Scientist: This site on a TfoX family protein mixes aromatic and aliphatic side chains with arginines and lysines. How does a small helical binder cover the greasy parts while accommodating the charges beside them?

The target: MDREGLEELFAPFGPVSLRRVFSGHGVYADDLCFALALRGEVFIKTDAETRAEFVAAGSRPFVYSARGREVTVGSYWRLVASAYDDEDELRRWSALGLAAARRAATAKAAKAKKTKAKSAKSQPAKATKRSTRVRPAAGSPAKPRRRR

The starting minibinder, 64 residues long: QNIPLYSKAQARELKRYLRSVLREFRRRNPDPEKQREMKEFMDILIDDADEFVVSPAELAAAQQ

Modelled complex:
Amino acid sequence: MDREGLEELFAPFGPVSLRRVFSGHGVYADDLCFALALRGEVFIKTDAETRAEFVAAGSRPFVYSARGREVTVGSYWRLVASAYDDEDELRRWSALGLAAARRAATAKAAKAKKTKAKSAKSQPAKATKRSTRVRPAAGSPAKPRRRR
Amino acid sequence: QNIPLYSKAQARELKRYLRSVLREFRRRNPDPEKQREMKEFMDILIDDADEFVVSPAELAAAQQ
Repeated sequence: MDREGLEELFAPFGPVSLRRVFSGHGVYADDLCFALALRGEVFIKTDAETRAEFVAAGSRPFVYSARGREVTVGSYWRLVASAYDDEDELRRWSALGLAAARRAATAKAAKAKKTKAKSAKSQPAKATKRSTRVRPAAGSPAKPRRRR
Repeated sequence: QNIPLYSKAQARELKRYLRSVLREFRRRNPDPEKQREMKEFMDILIDDADEFVVSPAELAAAQQ
């Protein structure tokens, strides 16, 4: 499916950005890849929270093959056929994909933070800055210290 | 069932494999744009490798 076809397919869900990957396109919302369009098929990002719905719908994971080896890509499962002709289904499956992509991004950010904390731990026990104190997300607008 | 389908060792091996696929592709294809496209594809797969946890029931159902 070409770029225009993918934009039309996902239009009921919302605006998407397409980036060329080797054999097709990555489909992005909010800079997060939530679908792959490969060889005329669309695969939606999954995780442990959503995968049971894909299984129940008769979907299957994307299989990547190179150099005589097959890799079952459990994080991307085939978009069900009904979604190509049903806007409500397209929205539903796309929303599941973006939700999985958002959870993956959150987990990746948390992992990077732990790696940073380990580096600080291998330095003086109390880093030069009490970054953990700063992080109470206190930067929320709930604390404008401006005078009246 | 809470047993992950891929162990940490299998995920690590999968990442090595995908990186080797990218390296071989770069050797065979001098076009920088094609290399960038392949790198983006491999990075998408590699970023998820630690999260390819699929229960045996889920995998078996998908293979039917």

Colleague: The structures and outcomes here are all computed, with each change in binding taken from how a model rates the predicted interface. Each round is compared with the reference, the best design so far.

Scientist: The first round swaps Leu45Met in the binder's second helix, where leucine rests against target Tyr64 and Val73. What happens?

Colleague: It is predicted to bind worse. Methionine keeps both partners, but contacts elsewhere shift, and binder Glu37 loses its backbone hydrogen bond to target Phe22. A longer, more flexible chain may seat the helix less well.

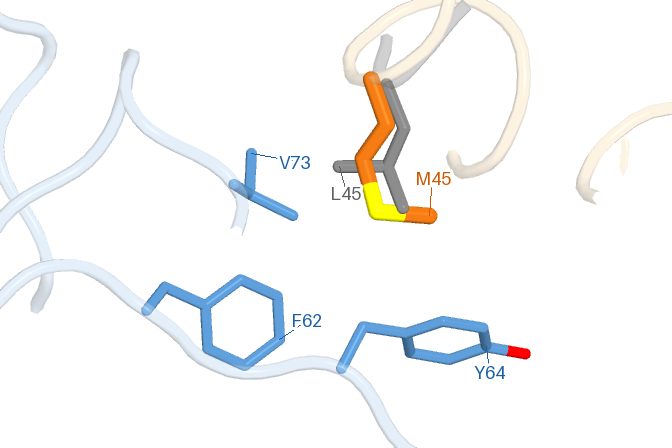
Leu45Met beside target Phe62, Tyr64 and Val73, with the old side chain gray, the new one orange and target residues blue. Here and below, any dashes link polar atoms that lie close in one sampled model; the discussion ignores those that don't recur across predictions.

Scientist: What about Val53Arg, in a binder loop whose backbone hydrogen-bonds to target Arg51?

Colleague: The prediction is essentially unchanged. The bond survives, as expected for one that doesn't use the side chain.

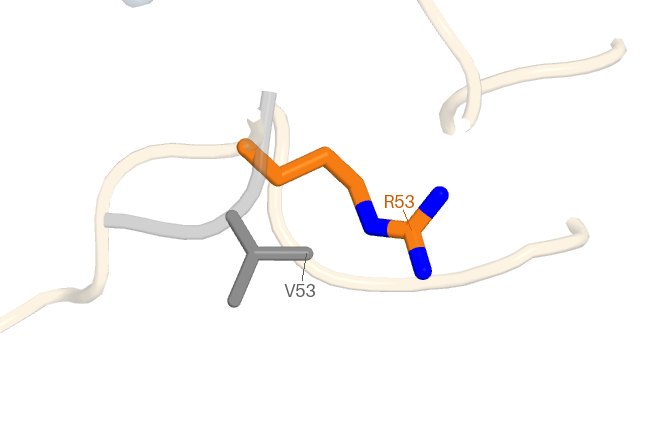
Val53Arg, with no target residue near enough to draw.

Scientist: Leu18, in the first helix, lies against target Tyr64. How does Leu18Asn fare?

Colleague: That is a large predicted loss. Asparagine hydrogen-bonds to the tyrosine, but binder Phe41 loses contact with that ring. A polar bond probably cannot repay the lost hydrophobic packing.

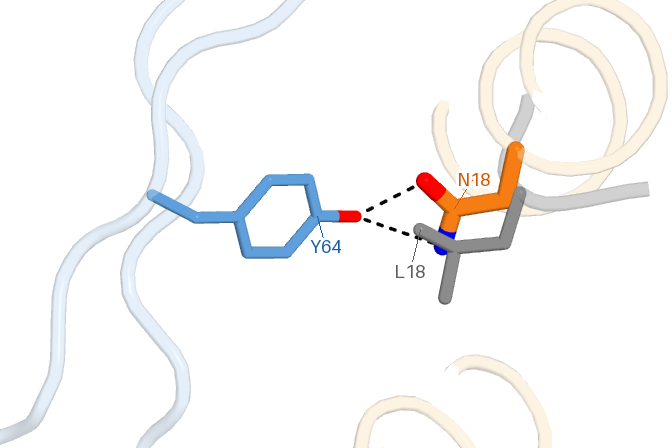
Leu18Asn beside target Tyr64.

Scientist: Asp48 forms a salt bridge with target Lys45 and a hydrogen bond with Ser75. And Asp48Ala?

Colleague: It scores level with the reference. Alanine only grazes target Val73 and Ser75, but binder Glu51 takes over both polar interactions, which may compensate.

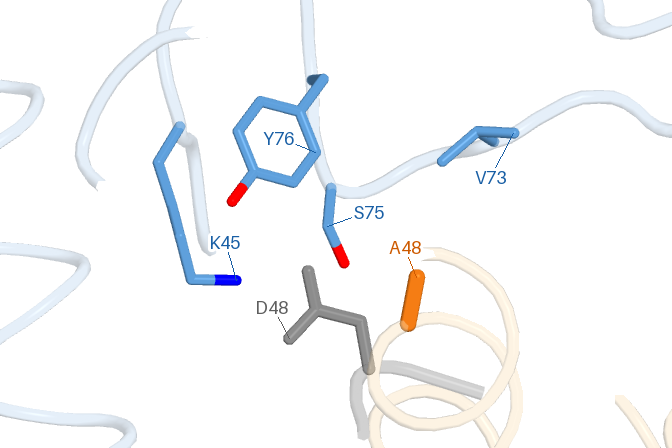
Asp48Ala near target Lys45, Val73, Ser75 and Tyr76.

Scientist: Phe25Gln replaces a first-helix ring that sits against target Phe22.

Colleague: The swap is computed to be unfavorable. Glutamine just brushes target Phe22 and Tyr64, so the contact between rings likely matters.

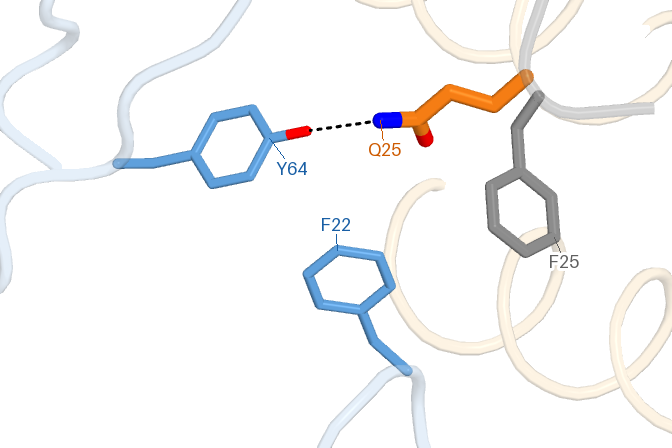
Phe25Gln near target Phe22 and Tyr64.

Scientist: Suppose Glu13Met comes with Leu45Ile. The glutamate pairs with target Arg69, and the leucine touches Tyr64 and Val73.

Colleague: Predicted binding hardly moves. Met13 finds no steady partner, while Ile45 keeps the leucine's contacts. The salt bridge seems dispensable and isoleucine tolerable, though opposing effects could cancel.

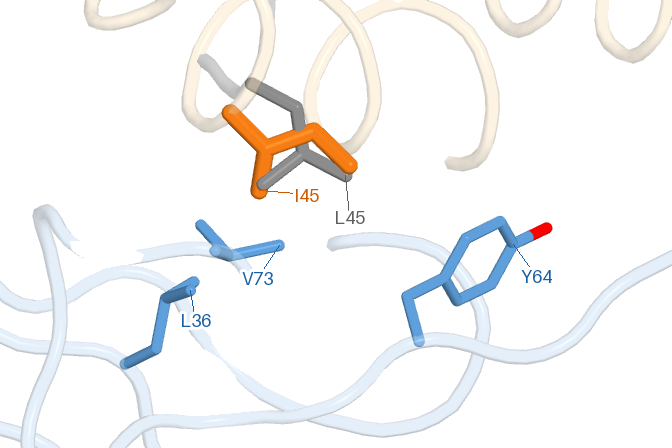
Leu45Ile among target Leu36, Tyr64 and Val73.

Scientist: Glu24, in the first helix, only skims target Arg67. What does Glu24Asn do?

Colleague: It scores below the reference, and asparagine makes no lasting contact. The contacts explain little, but attraction between opposite charges can act without close packing.

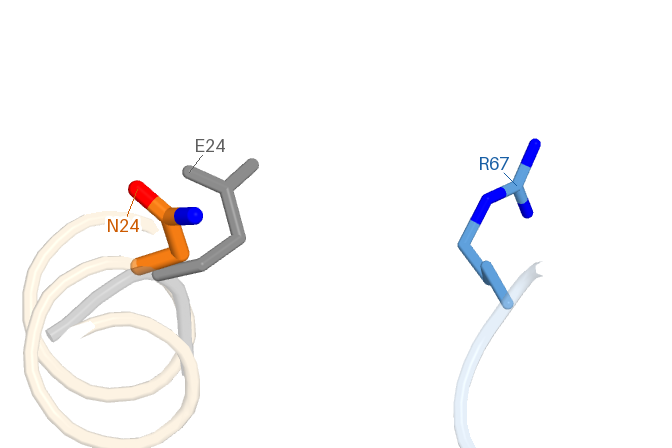
Glu24Asn near target Arg67.

Scientist: Phe52 ends the second helix, against target Val73 and Ser75. How about Phe52Ile?

Colleague: A predicted gain, making this the new reference. Isoleucine lies against target Gly74 and Ser75. Binder Leu45 now reaches target Phe62 and binder Ala61 reaches target Trp77, although Asp48 lets go of Ser75. A smaller side chain may let the binder settle closer to this loop.

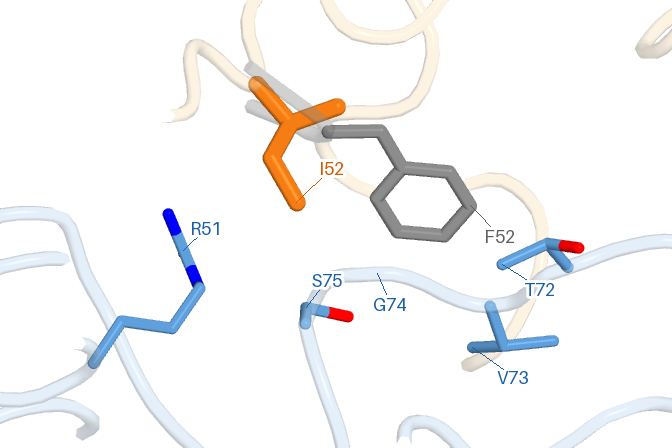
Phe52Ile near target Arg51 and the stretch from Thr72 to Ser75.

Scientist: Now Glu13Tyr, Leu18Met, Glu37Trp and Ala57Phe together. On the target, Glu13 pairs with Arg69, Leu18 touches Tyr64, and Ala57 grazes Val55. Glu37 has a salt bridge to Arg20, packing against Val21 and a backbone bond to Phe22.

Colleague: The combination is predicted to bind much worse. Tyr13 hydrogen-bonds to Arg69, Met18 stays on Tyr64, and Phe57 has no steady partner. Trp37 keeps the packing and backbone bond. Losing both salt bridges may hurt, but no single swap can be blamed.

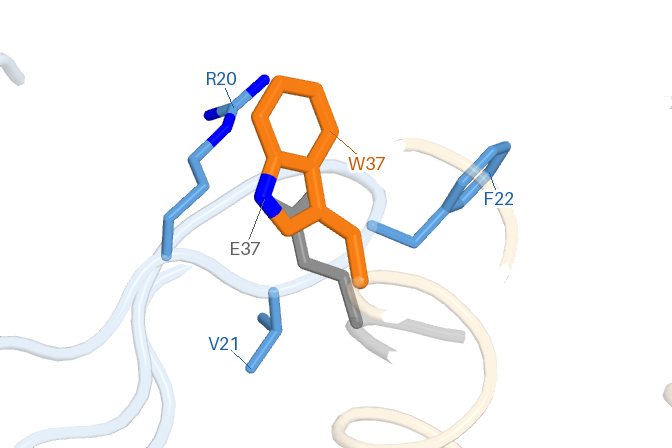
Glu37Trp beside target Arg20, Val21 and Phe22.

Scientist: Take Tyr17His, Lys34Arg, Phe41Tyr and Glu51Tyr. Tyr17 hydrogen-bonds to the target's Ala66 backbone and covers Arg67, Arg69 and Val71. Phe41 nestles among target Val21, Phe22, Leu38, Phe62 and Tyr64. Lys34 is near target Arg20, and Glu51 pairs with target Lys111.

Colleague: They score far below the reference. His17 keeps the hydrogen bond but packs only against Arg69, and Tyr41 loses Phe62 and Tyr64. Arg34 has no steady contact, and Tyr51 scarcely reaches Lys111. A hydroxyl in the greasy pocket is a plausible culprit, though it isn't isolated.

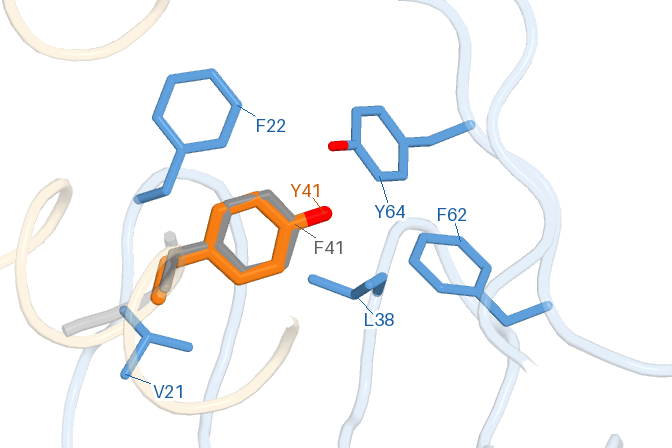
Phe41Tyr among target Val21, Phe22, Leu38, Phe62 and Tyr64.

Scientist: What about Tyr17Phe with Val21Leu? Both old residues meet target Ala66, the tyrosine through its hydrogen bond and the valine through packing.

Colleague: The pair is computed to be strongly unfavorable. Phe17 loses that bond but covers target Ala66, Arg67, Arg69 and Val71, while Leu21 touches Ala66 and Arg67. Either the missing hydroxyl or the bulkier leucine could be responsible.

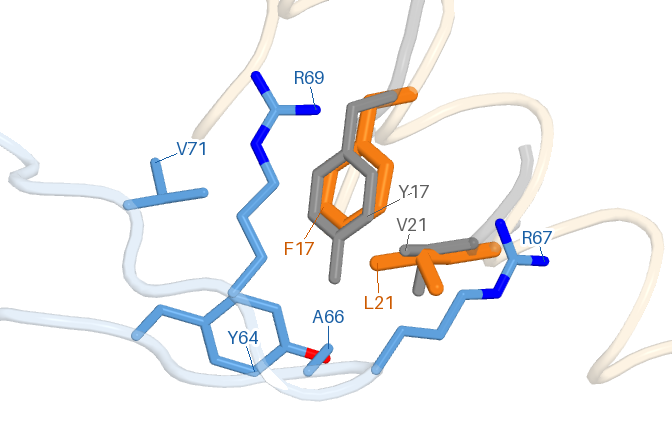
Tyr17Phe and Val21Leu near target Tyr64, Ala66, Arg67, Arg69 and Val71.

Scientist: Tyr17Phe now comes with Ile3Val, Arg26Glu and Glu40Leu. Ile3 and Arg26 have no steady partners. Glu40 pairs with target Arg19, touches Val21 and hydrogen-bonds to Tyr28.

Colleague: This version is predicted to bind better and becomes the reference. Phe17 covers the same patch as in the previous round, and binder Ser20 again gains a backbone bond to target Arg67. Leu40 packs against target Arg19 and Val21, while Val3 and Glu26 stay unengaged. Credit is uncertain, but Val21Leu now looks the likelier cause of the previous loss.

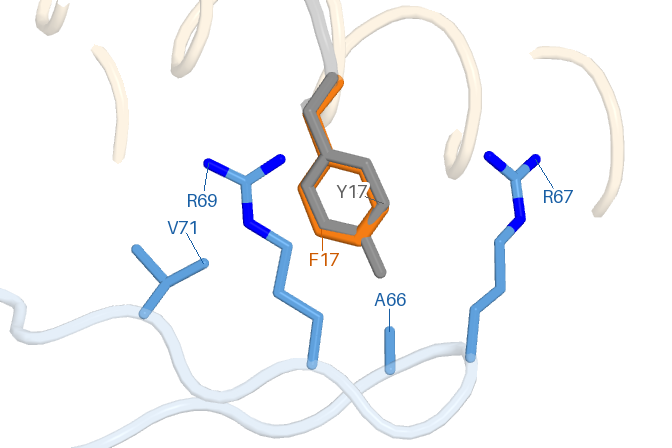
Tyr17Phe beside target Ala66, Arg67, Arg69 and Val71.

Scientist: Consider Leu40Val, Glu51Asp, Ala57Ser and Ala61Arg. Leu40 touches target Arg19 and Val21, and Glu51 pairs with Lys111. In the third helix, Ala57 grazes target Val55 and Ala61 touches Trp77.

Colleague: Together they bring a predicted loss. Val40 loses Arg19, Asp51 loses its salt bridge, and Ser57 still grazes Val55. Arg61 keeps Trp77 and bonds to the backbone of target Val55 and Ser59, but approaches Arg60. Repulsion there or the shortened side chains might outweigh the new bonds.

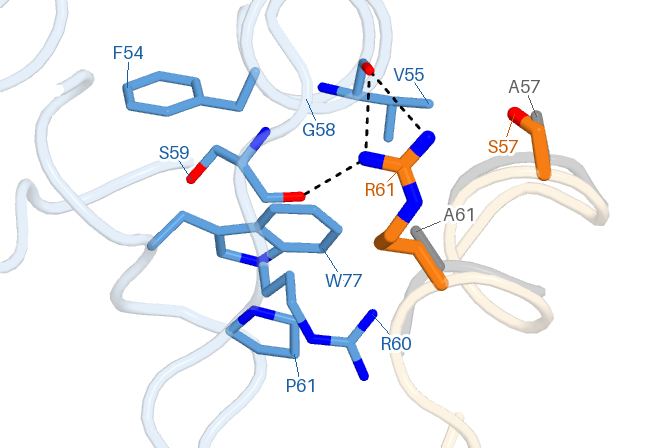
Ala61Arg and Ala57Ser near target Val55, Ser59, Arg60 and Trp77.

Scientist: And Phe17Val, Leu18Asn, Glu24Phe and Met42Leu? Phe17 covers its patch around target Arg67, Glu24 now pairs with that arginine, and Leu18 and Met42 touch target Tyr64.

Colleague: That set scores below the reference. Val17 retains only Arg67, Asn18 hydrogen-bonds to Tyr64, and Phe24 and Leu42 have no steady partners. Binder Phe41 also loses target Phe62 and Tyr64. Thinner hydrophobic packing is a likely cause, consistent with Leu18Asn alone.

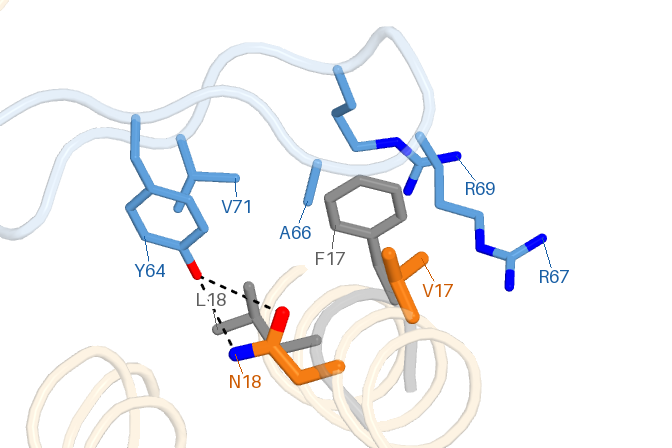
Phe17Val and Leu18Asn near target Tyr64, Ala66, Arg67, Arg69 and Val71.

Scientist: What does Phe17Ile do by itself, replacing the ring over target Ala66, Arg67, Arg69 and Val71?

Colleague: The predicted loss is large. Isoleucine holds only Arg69, and binder Glu13, Ser20 and Val21 all lose interactions with this region. Greasiness seems insufficient without a broad, flat face to lie along the arginines.

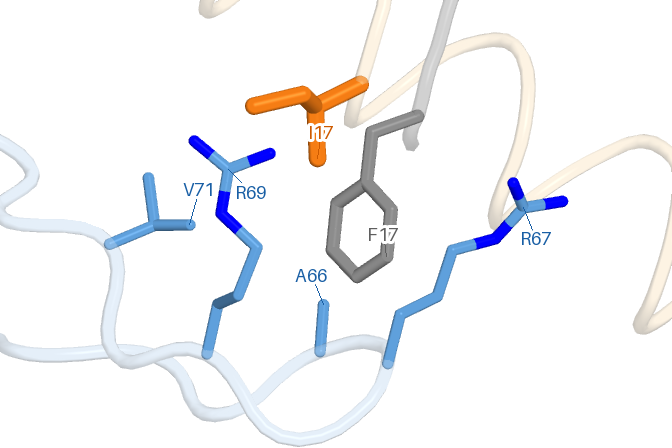
Phe17Ile near target Ala66, Arg67, Arg69 and Val71.

Scientist: And Phe17Tyr alone, on that same patch?

Colleague: It is predicted to bind worse. Tyrosine regains the hydrogen bond to target Ala66, but binder Ser20 loses its backbone bond to target Arg67. This isolates a preference for phenylalanine, perhaps because satisfying the hydroxyl makes the helix sit less comfortably.

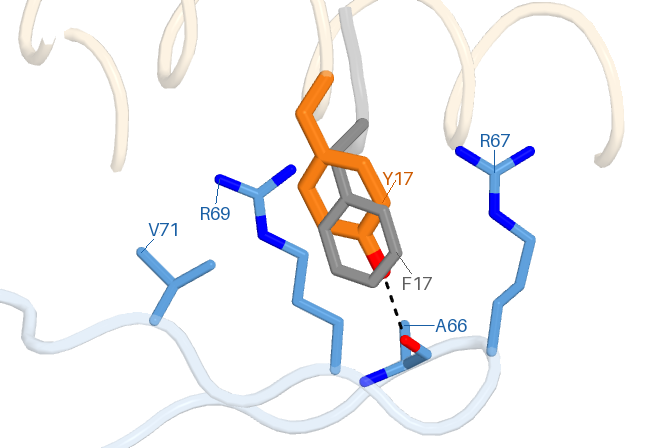
Phe17Tyr beside target Ala66, Arg67, Arg69 and Val71.

Scientist: Leu5Val comes with Asp48Gln. Leu5, in the opening loop, brushes target Thr72 and Gly74, and Asp48 pairs with target Lys45.

Colleague: These are computed to be unfavorable. Val5 loses contact, and Gln48 trades the salt bridge for packing on target Val73 and a bond to the Ser75 backbone. Binder Phe17 also slips off target Arg67. Since alanine was tolerated at 48, the lost charge alone is a doubtful explanation.

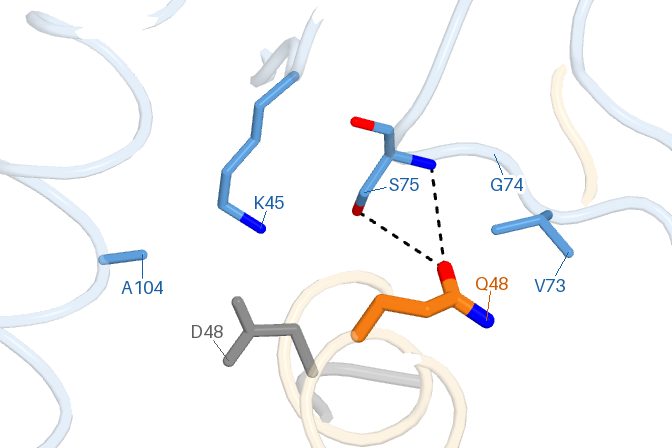
Asp48Gln near target Lys45, Val73, Gly74, Ser75 and Ala104.

Scientist: How about Ala49Val with Ile52His? Ala49 has no steady target contact, and Ile52 lies against target Gly74 and Ser75.

Colleague: The pair scores above the reference and replaces it. His52 keeps the same partners, and Val49 has none. Binder Val3 now meets target Arg51 and Trp77, and binder Pro4 meets target Thr72, although some contacts go, including Phe17's with target Val71. The opening loop may settle better, but neither swap is isolated.

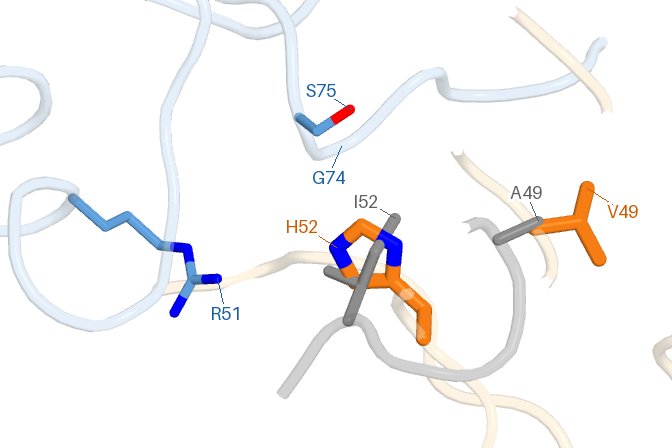
Ile52His and Ala49Val near target Arg51, Gly74 and Ser75.

Scientist: Leu40 rests against target Arg19 and Val21. What happens with Leu40Ala?

Colleague: There is no appreciable predicted change, so leucine stays. Alanine only skims target Arg20 and Val21, suggesting that the leucine's packing contributes little.

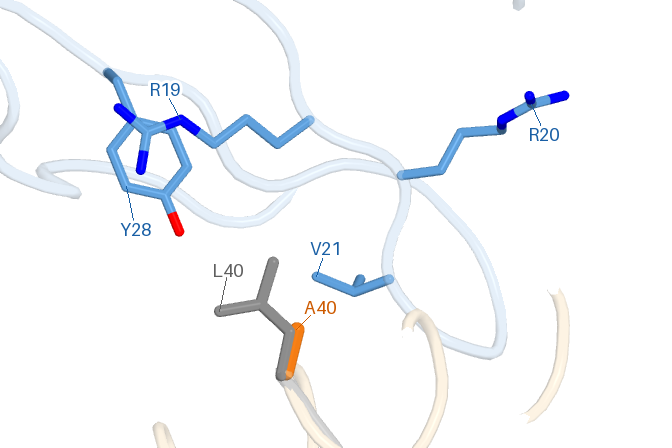
Leu40Ala near target Arg19, Arg20, Val21 and Tyr28.

Scientist: Which design comes out best overall?

Colleague: The one carrying Ile3Val, Tyr17Phe, Arg26Glu, Glu40Leu, Ala49Val and Phe52His. It is predicted to bind far better than the start, with a confidently modelled interface.

Its sequence: QNVPLYSKAQARELKRFLRSVLREFERRNPDPEKQREMKLFMDILIDDVDEHVVSPAELAAAQQ

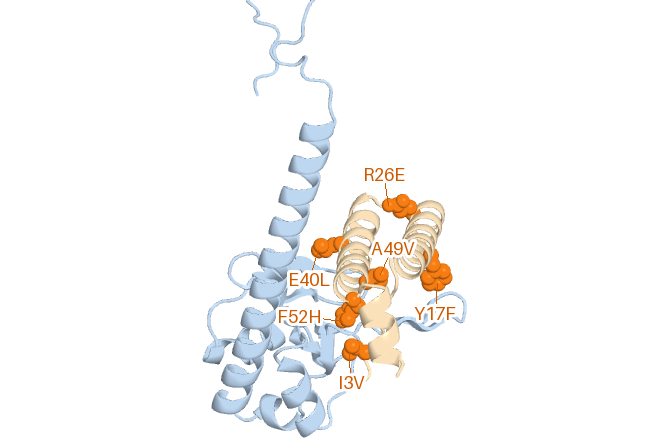
The whole final complex, with the target pale blue, the binder pale orange and side chains that differ from the start as orange spheres.

Scientist: So what does this target want from a binder?

Colleague: The predictions favor hydrophobic cover over target Phe22 and Tyr64. On the binder, that means leucine at 18, phenylalanine at 25, and leucine or possibly isoleucine at 45. Phe41 sits at the center of this patch, although it was never changed alone. Position 17 favors a plain aromatic ring against target Ala66, Arg67 and Arg69, probably with a small valine at 21 and with glutamate at 24 near Arg67.

At binder position 52, beside the target's Gly74 and Ser75 loop, isoleucine is favored over phenylalanine, and histidine does better still when accompanied by Val49. Positions 40, 48 and 53 look more forgiving.

The predictions argue against polar amides at 18 or 25, methionine at 45, branched aliphatic side chains at 17, and giving up hydrophobic packing for a new hydrogen bond.